# Mutational analysis of a nanobody designed against VPS35

The target is vacuolar protein sorting-associated protein 35 (VPS35) from Mesangiospermae.

Target sequence: MNVFGVENRDTLTHKATGYSAKLLKKPDQCRAVYACSHLFWVDEQDGTKDGERVLLCLKRALRIANAAQQMANATRGSSGPVILFIEILNKYIYFFEKGNPQITSSVLQGLIELIKTEMQSDSTSDPSADAFLASTLRYIQFQKQKGGVMGEKYEPIKV

Starting nanobody, numbered sequentially along the chain: EVQLVESGGGLVQPGGSLRLSCAASGFDIFLSRMAWFRQAPGKEREGVSGINPRGGSTYYADSVKGRFTISSDNAKNTVYLQMNSLRPEDTAVYYCARYKGSSTVGLRPSDMAYWGKGTLVTVSS

Folding the sequences together gives this model.
Amino acid sequence: MNVFGVENRDTLTHKATGYSAKLLKKPDQCRAVYACSHLFWVDEQDGTKDGERVLLCLKRALRIANAAQQMANATRGSSGPVILFIEILNKYIYFFEKGNPQITSSVLQGLIELIKTEMQSDSTSDPSADAFLASTLRYIQFQKQKGGVMGEKYEPIKV
Amino acid sequence: EVQLVESGGGLVQPGGSLRLSCAASGFDIFLSRMAWFRQAPGKEREGVSGINPRGGSTYYADSVKGRFTISSDNAKNTVYLQMNSLRPEDTAVYYCARYKGSSTVGLRPSDMAYWGKGTLVTVSS
Repeated sequence: MNVFGVENRDTLTHKATGYSAKLLKKPDQCRAVYACSHLFWVDEQDGTKDGERVLLCLKRALRIANAAQQMANATRGSSGPVILFIEILNKYIYFFEKGNPQITSSVLQGLIELIKTEMQSDSTSDPSADAFLASTLRYIQFQKQKGGVMGEKYEPIKV
Repeated sequence: EVQLVESGGGLVQPGGSLRLSCAASGFDIFLSRMAWFRQAPGKEREGVSGINPRGGSTYYADSVKGRFTISSDNAKNTVYLQMNSLRPEDTAVYYCARYKGSSTVGLRPSDMAYWGKGTLVTVSS
């Protein structure tokens, strides 16, 4: 059962975004924002499925993660929070598998390529981010090898 | 499917201005790098300008620097080329392009993965 109406979800998202901009550090802001995607798509019978608003949440989270990365890139010796991009990638994958028409294989491919680029340009390694990305890519490859409807969805993605 | 659709081309007098638009679909330009190229009759396709929307970096060929401005509107998934002080030698078909997923930076056609169909710009009296 969806416990929130559309107006309440929009209001909650707006307030969560405003409070996180004022009170939270960039990583926590990013996480709060991408979590709001679940207000607009509930995986149950008769649940809301607003693919456009899901994508807006995820895109906003990407912009916050990018801002954190750009600040770290400008600061010598700092490692950017590339793990945030991987977290967001896994949210994209979740909604991709649920059939959100706004999230295509080309969108996933672009985000994977971006993450690889950001990890290459990082002056320090993050073993947790490396492991998380590797696990995500293995999952995609497993789905492709397994075949079926889900394997067909992943077939265009080059990991 | 990835598509790039250019618009805004036309006939303009020397010294005039035009604004080209490139509407992208099938991908998010924020996750990519984008460029404008042009091809004059009888010449090879040449790079005009490039943009990285994430860091705001822009690049320009020497022949257009100071006259052309590349920009993006990520909400509209659109890249623009503002062309000022146009000259007859700017006459060409202008192409929008998306870079390959590599980190290589350049304005060579070989650096691009996808191309639009082009829009004609004619600068003539």

Every structure and every effect on binding described here comes from computation rather than experiment.

## 1. S32F/S102L

Neither S32 in the binder's CDR1 nor S102 in its CDR3 holds a steady contact with the target. With S32F/S102L, predicted affinity falls sharply, and the starting design remains the running best. The mutant cannot be placed reliably on the target, so the cause is unclear, although the added bulk may disturb the loops.

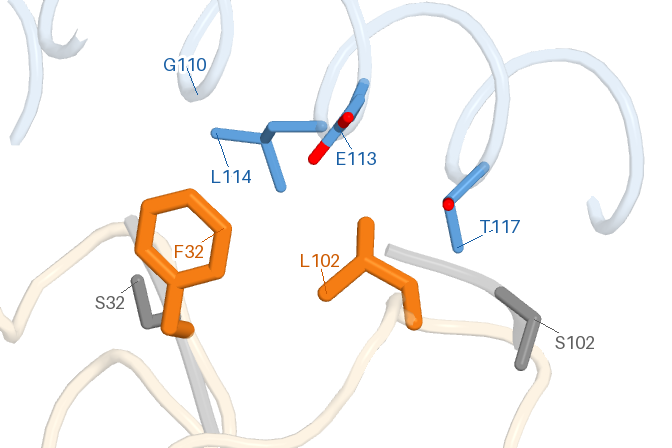
S32F/S102L near target G110, E113, L114 and T117, with old side chains in gray, new ones in orange and target residues in blue. These views use one predicted model apiece and draw its polar contacts as dashes; the text follows the consensus of the predictions, so the two can differ.

## 2. L31N/S103Y

Binder L31 rests against target G110 and L111, while S103 grazes target T117. Predicted binding with L31N/S103Y worsens greatly, and both mutations are dropped. No dependable bound structure emerges. A polar asparagine plausibly suits this nonpolar patch poorly, but the tyrosine may also contribute.

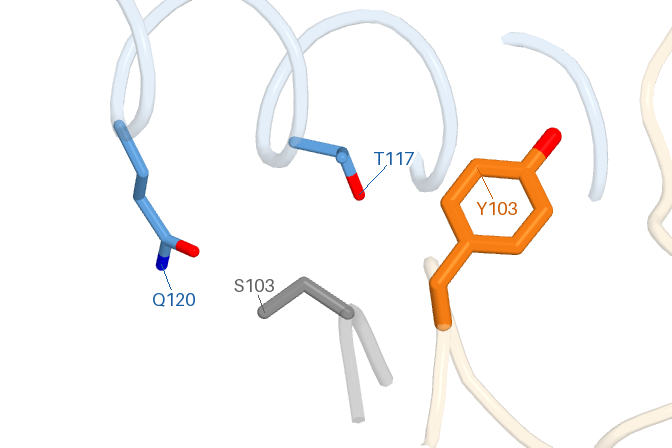
S103Y beside target T117 and Q120.

## 3. L31V/N52S/T104S

This mutant shortens binder L31, the partner of target G110 and L111, and alters binder N52 and T104, which have no lasting contacts. The expected effect is much weaker binding, so the running best stands. The new contacts are uncertain, though valine may be too short to fill the space that leucine occupies.

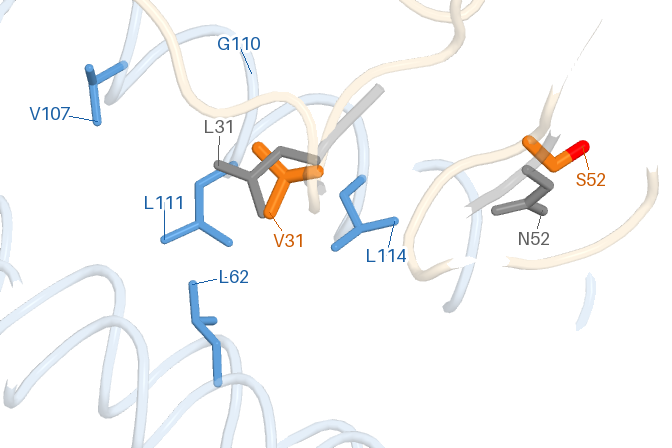
L31V/N52S with target L62, G110, L111 and L114.

## 4. F27Y/L31S/R98K

Binder L31, on target G110 and L111, changes along with F27, which brushes target V107, and R98, which brushes target G110 and E113. F27Y/L31S/R98K sends computed binding down relative to the running best and is discarded. Its position on the target is unresolved. Serine's lack of hydrophobic surface is one possible cause.

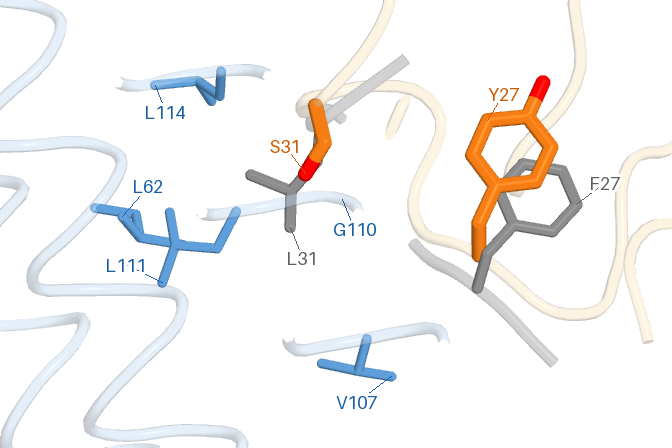
F27Y/L31S with target V107, G110 and L111.

## 5. L31I/S32F/G101K

In the binder, L31 lies on target G110 and L111, S32 has no steady partner, and G101 lightly touches target E113 and T117. According to the prediction, L31I/S32F/G101K binds worse than the running best, which is retained. Lysine might seem a natural partner for target E113, but there is no trustworthy complex to show such a pairing or explain the loss.

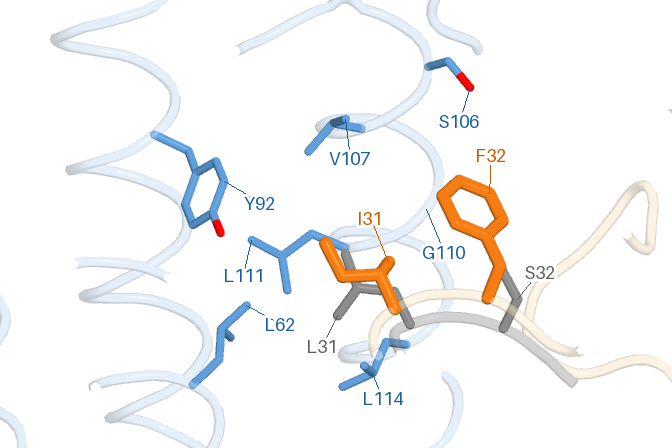
L31I/S32F with target L62, G110, L111 and L114.

## 6. L31F/G55H

Rings replace binder L31, which meets target G110 and L111, and G55 in CDR2, which skims target Q70. In the event of L31F/G55H, affinity is expected to decrease steeply, and neither mutation is kept. The bound arrangement is uncertain. Phenylalanine preserves hydrophobicity, so any harm it does probably comes from its size or shape.

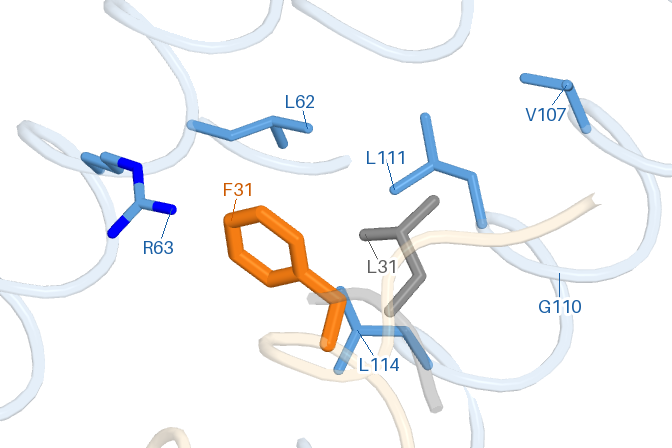
L31F among target L62, G110, L111 and L114.

## 7. F30L/G55R

Binder F30 lies across L62, R63 and N66 of a target helix, while G55 just reaches target Q70. Modelled binding with F30L/G55R worsens greatly, leaving the starting design in place. No reliable contacts can be assigned, but leucine may cover this helical surface less fully than the broad aromatic ring.

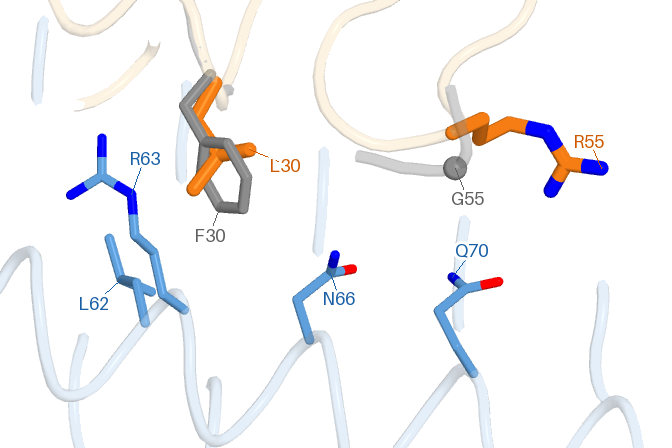
F30L/G55R with target L62, R63, N66 and Q70.

## 8. G55K/S102L

Binder G55 has only a marginal contact with target Q70, and S102 has none that persists. The predicted effect of G55K/S102L is that binding gets stronger, and this mutant becomes the running best.

L102 settles against target E113 and L114 and forms a backbone hydrogen bond to E113. K55 grazes target E118, and binder R54 gains a further hydrogen bond to target N66. Leucine's new packing is a plausible source of the gain, perhaps helped by lysine's positive charge near a glutamate. However, S102L also appears in the unfavorable first mutant, so it cannot take the credit alone.

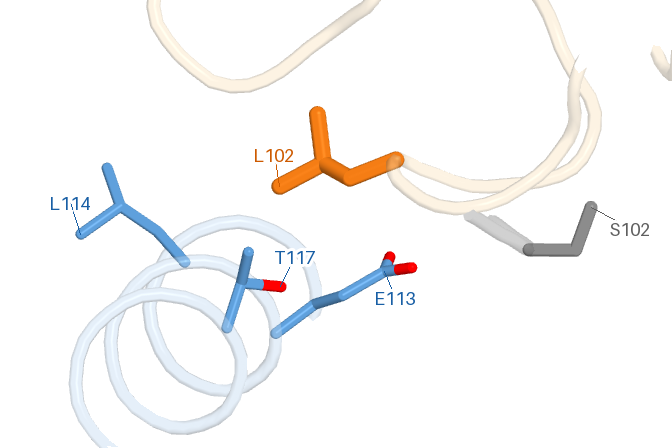
S102L beside target E113, L114 and T117.

## 9. L31I/S32F/V105T

Of the binder residues replaced here, only L31 steadily engages the target, at G110 and L111. L31I/S32F/V105T puts predicted binding far below the running best and is not carried forward. No credible complex is available to explain this. The mutant shares L31I/S32F with mutant 5, suggesting that the pair is poorly accommodated in these particular sequences.

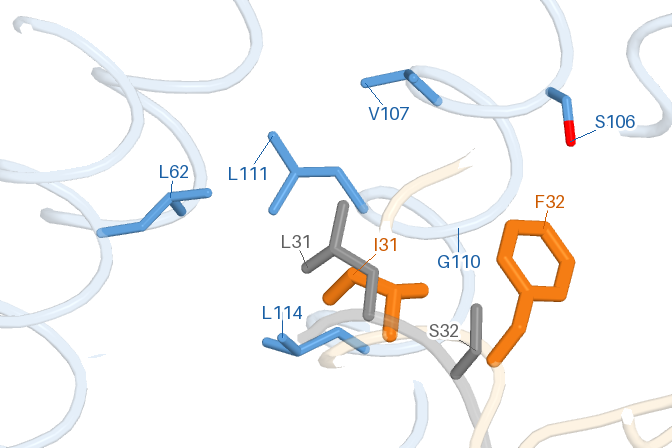
L31I/S32F with target L62, V107, G110 and L111.

## 10. L31I/N52S/G101D

Binder L31 contacts target G110 and L111, N52 lacks a stable partner, and G101 brushes target E113. According to the prediction, L31I/N52S/G101D binds better than the running best, and all three mutations are carried forward.

I31 keeps leucine's contacts and also reaches target L62 and L114, so its branching may fit the hydrophobic surface better in this setting. S52 makes no steady contact, while D101 lies close to the like charge of target E113, normally an unfavorable arrangement. Broader packing may outweigh that cost, although mutants 5 and 9 show that isoleucine does not guarantee a gain.

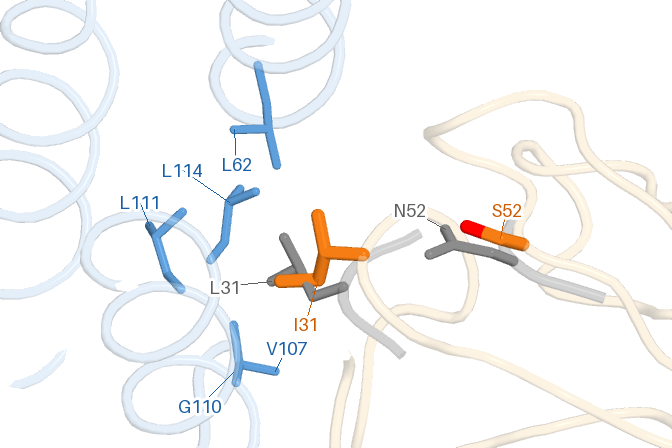
L31I/N52S with target L62, G110, L111 and L114.

## 11. D28F/I31V/R54Y

Binder D28 now only skims target K59 and L62, and I31 sits on target L62, G110, L111 and L114. Binder R54 hydrogen-bonds to target N66, leans on N66 and L114, and forms a salt bridge with E118. With D28F/I31V/R54Y, affinity is expected to drop sharply, and the mutant is set aside. Its placement is unreliable, but tyrosine cannot supply the salt bridge and valine offers less packing surface, either of which could matter.

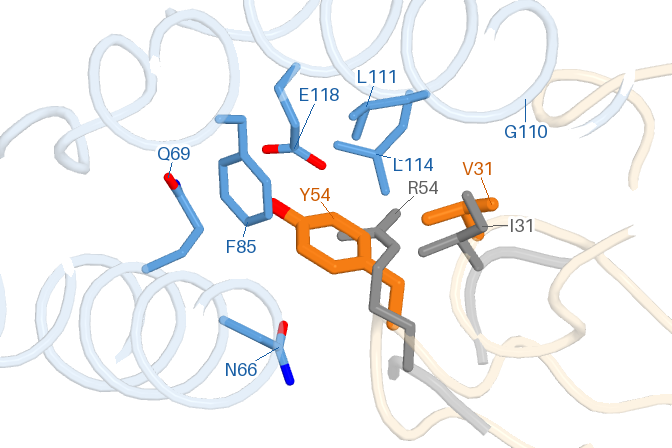
I31V/R54Y with target N66, L111, L114 and E118.

## 12. D28G/I31V/D101E

Binder D28 lightly touches target K59 and L62, I31 covers the patch around target L111, and D101 neighbors target E113. Computed binding with D28G/I31V/D101E worsens greatly, so the running best is unchanged. The complex is poorly defined. Glycine may loosen CDR1 and valine may reduce packing, while glutamate retains the negative charge.

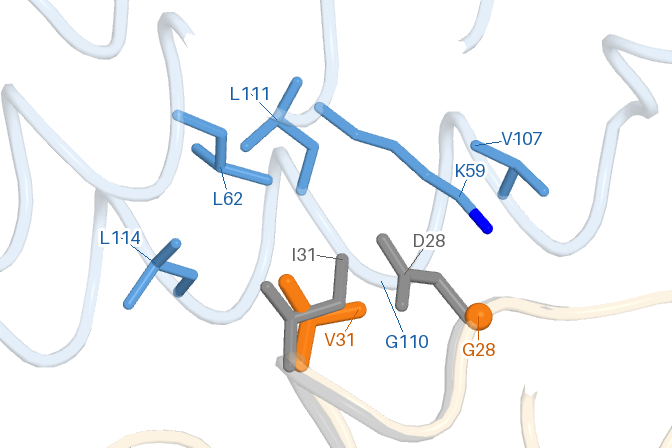
D28G/I31V with target K59, L62, L111 and L114.

## 13. S32F/P53A/S103D

None of binder S32, P53 and S103 has a steady target contact in the running best. The expected effect of S32F/P53A/S103D is stronger binding, making this mutant the new running best.

F32 lies against target G110, where the absence of a side chain plausibly leaves room for a ring. D103 grazes target T117, and A53 has no lasting contact. Binder framework residue N74 gains a backbone hydrogen bond to target K59, while binder G26 loses one to target T104. R54 gives up its packing and additional hydrogen bond with target N66. Because S32F also occurs in unfavorable mutants 1, 5 and 9, any benefit from the ring probably depends on the surrounding sequence.

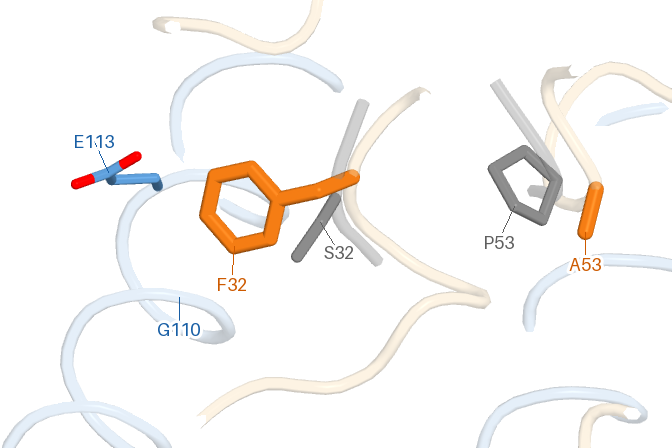
S32F/P53A with target G110 and E113.

## 14. I31V/F32S/K55L

Binder I31 spans target L62, G110, L111 and L114, F32 covers target G110, and K55 now brushes target Q70. I31V/F32S/K55L takes modelled binding far below the running best and is dropped. No bound geometry can be trusted, but shrinking both CDR1 side chains probably removes much of the packing around target G110.

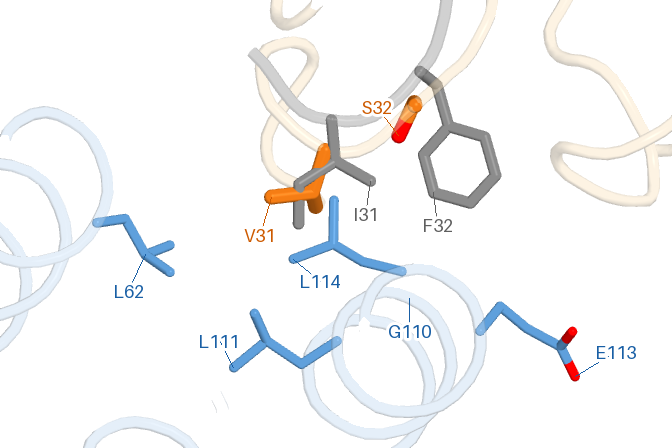
I31V/F32S with target L62, G110, L111 and L114.

## 15. F27I/D28Y/F30R

Binder F27 grazes target V107, D28 skims target K59 and L62, and F30 rests on target L62, R63 and N66. According to the prediction, F27I/D28Y/F30R binds far worse than the running best, which stays. The new contacts are unresolved. Arginine at position 30 would replace an aromatic face with a positive charge near target R63, a possible source of repulsion.

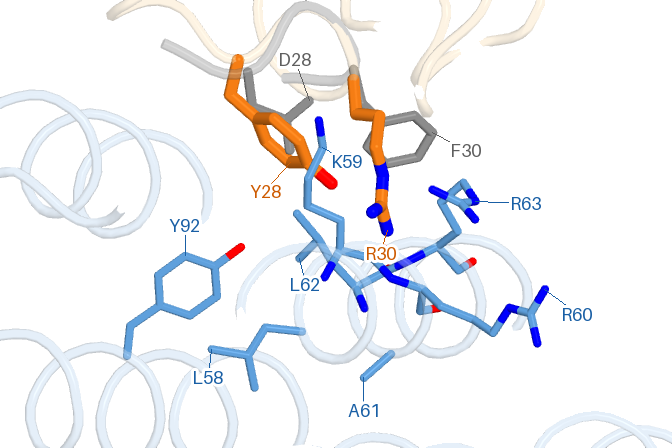
D28Y/F30R with target K59, L62 and R63.

## 16. I31L/F32V/K55L

Binder I31 engages target L62, G110, L111 and L114, with F32 also on G110 and K55 just reaching target Q70. In the event of I31L/F32V/K55L, predicted affinity decreases greatly, and the mutations are not kept.

L31 holds target G110 and L111 but misses L62 and L114, V32 has no steady contact, and L55 still grazes target Q70. Binder G26 and R54 recover the contacts lost in mutant 13, while N74 loses its bond to target K59. The decline despite those recoveries suggests that packing at positions 31 and 32 matters more.

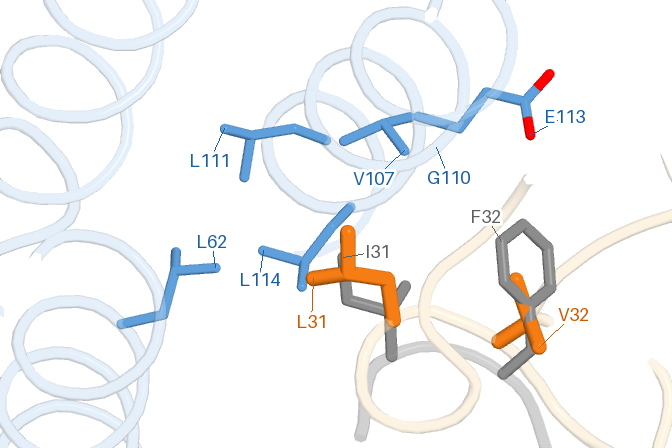
I31L/F32V with target L62, G110, L111 and L114.

## 17. F30P/F32L/L102R

Binder F30 meets target L62, R63 and N66, F32 meets target G110, and L102 lies along target E113, L114 and T117. Predicted binding with F30P/F32L/L102R worsens greatly, so the running best stands. The mutant has no dependable placement. Proline may distort CDR1, and any attraction between arginine and target E113 apparently fails to offset the altered packing.

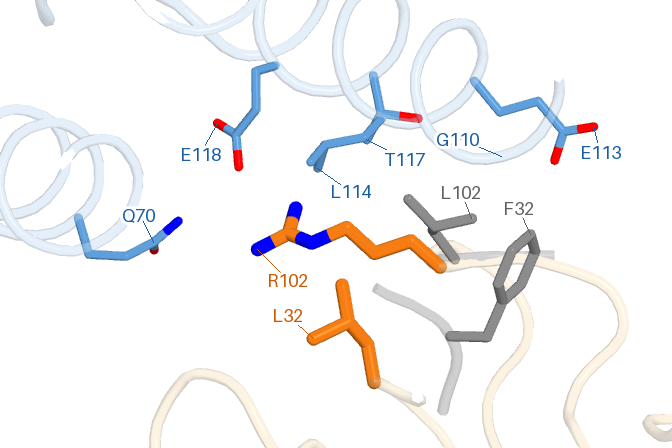
F32L/L102R with target G110, E113, L114 and T117.

## 18. D28N/I31F/L102T

Binder D28 brushes target K59 and L62, I31 occupies the patch around target L111, and L102 contacts target E113, L114 and T117. The computed effect of D28N/I31F/L102T is much weaker binding, and the mutant is discarded. Its contacts cannot be established. As in mutant 6, phenylalanine may be too bulky at position 31, while threonine offers less nonpolar surface at 102.

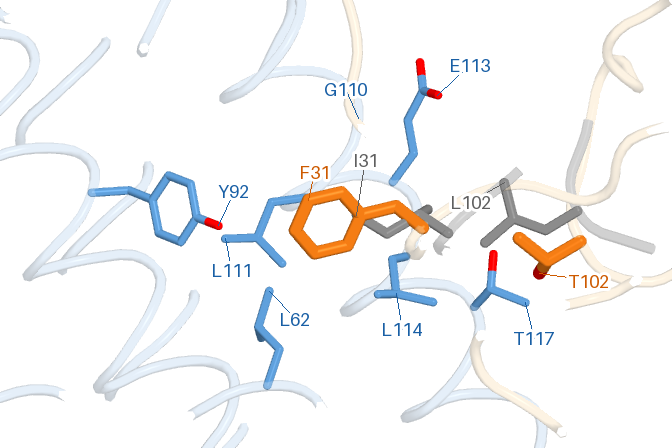
I31F/L102T with target L62, L111, E113 and L114.

## What the predictions favor against VPS35

The overall best is mutant 13, which carries L31I/S32F/N52S/P53A/G55K/G101D/S102L/S103D. It is predicted to bind far better than the starting design, with moderate confidence in the modelled interface.

Final sequence: EVQLVESGGGLVQPGGSLRLSCAASGFDIFIFRMAWFRQAPGKEREGVSGISARKGSTYYADSVKGRFTISSDNAKNTVYLQMNSLRPEDTAVYYCARYKDLDTVGLRPSDMAYWGKGTLVTVSS

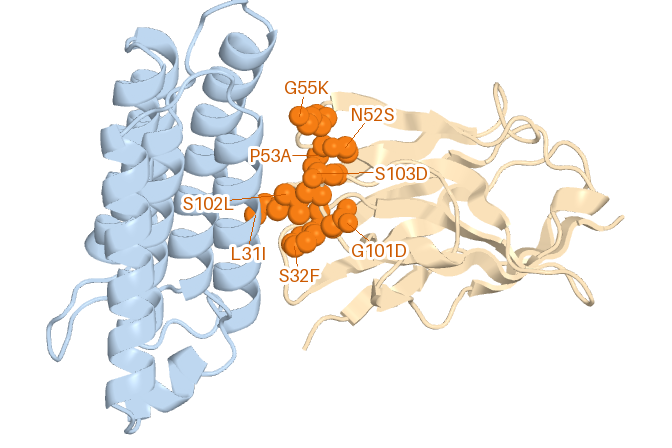
The final complex, with the target in pale blue, the binder in pale orange and side chains that differ from the start as orange spheres.

The predictions favor closely fitted hydrophobic side chains on the target's helices. In CDR1, these are an aromatic F30 against target L62, R63 and N66, a branched I31 across target L62, G110, L111 and L114, and an aromatic F32 over target G110. CDR3 adds an aliphatic L102 along target E113, L114 and T117. The long, positive R54 of CDR2 pairs with target E118, rests on L114 and makes a backbone hydrogen bond to N66. Further backbone hydrogen bonds link binder G26 to target S106 and binder N74 to target K59.

The predictions disfavor mutants with smaller, polar or aromatic residues at binder position 31, those replacing F30 or R54, and those removing F32 or L102 once established. No mutation is tested alone, so these preferences are inferences. I31, F32 and L102 are each introduced in both gains and losses, and are best treated as parts of a combination that depends on the rest of the loops.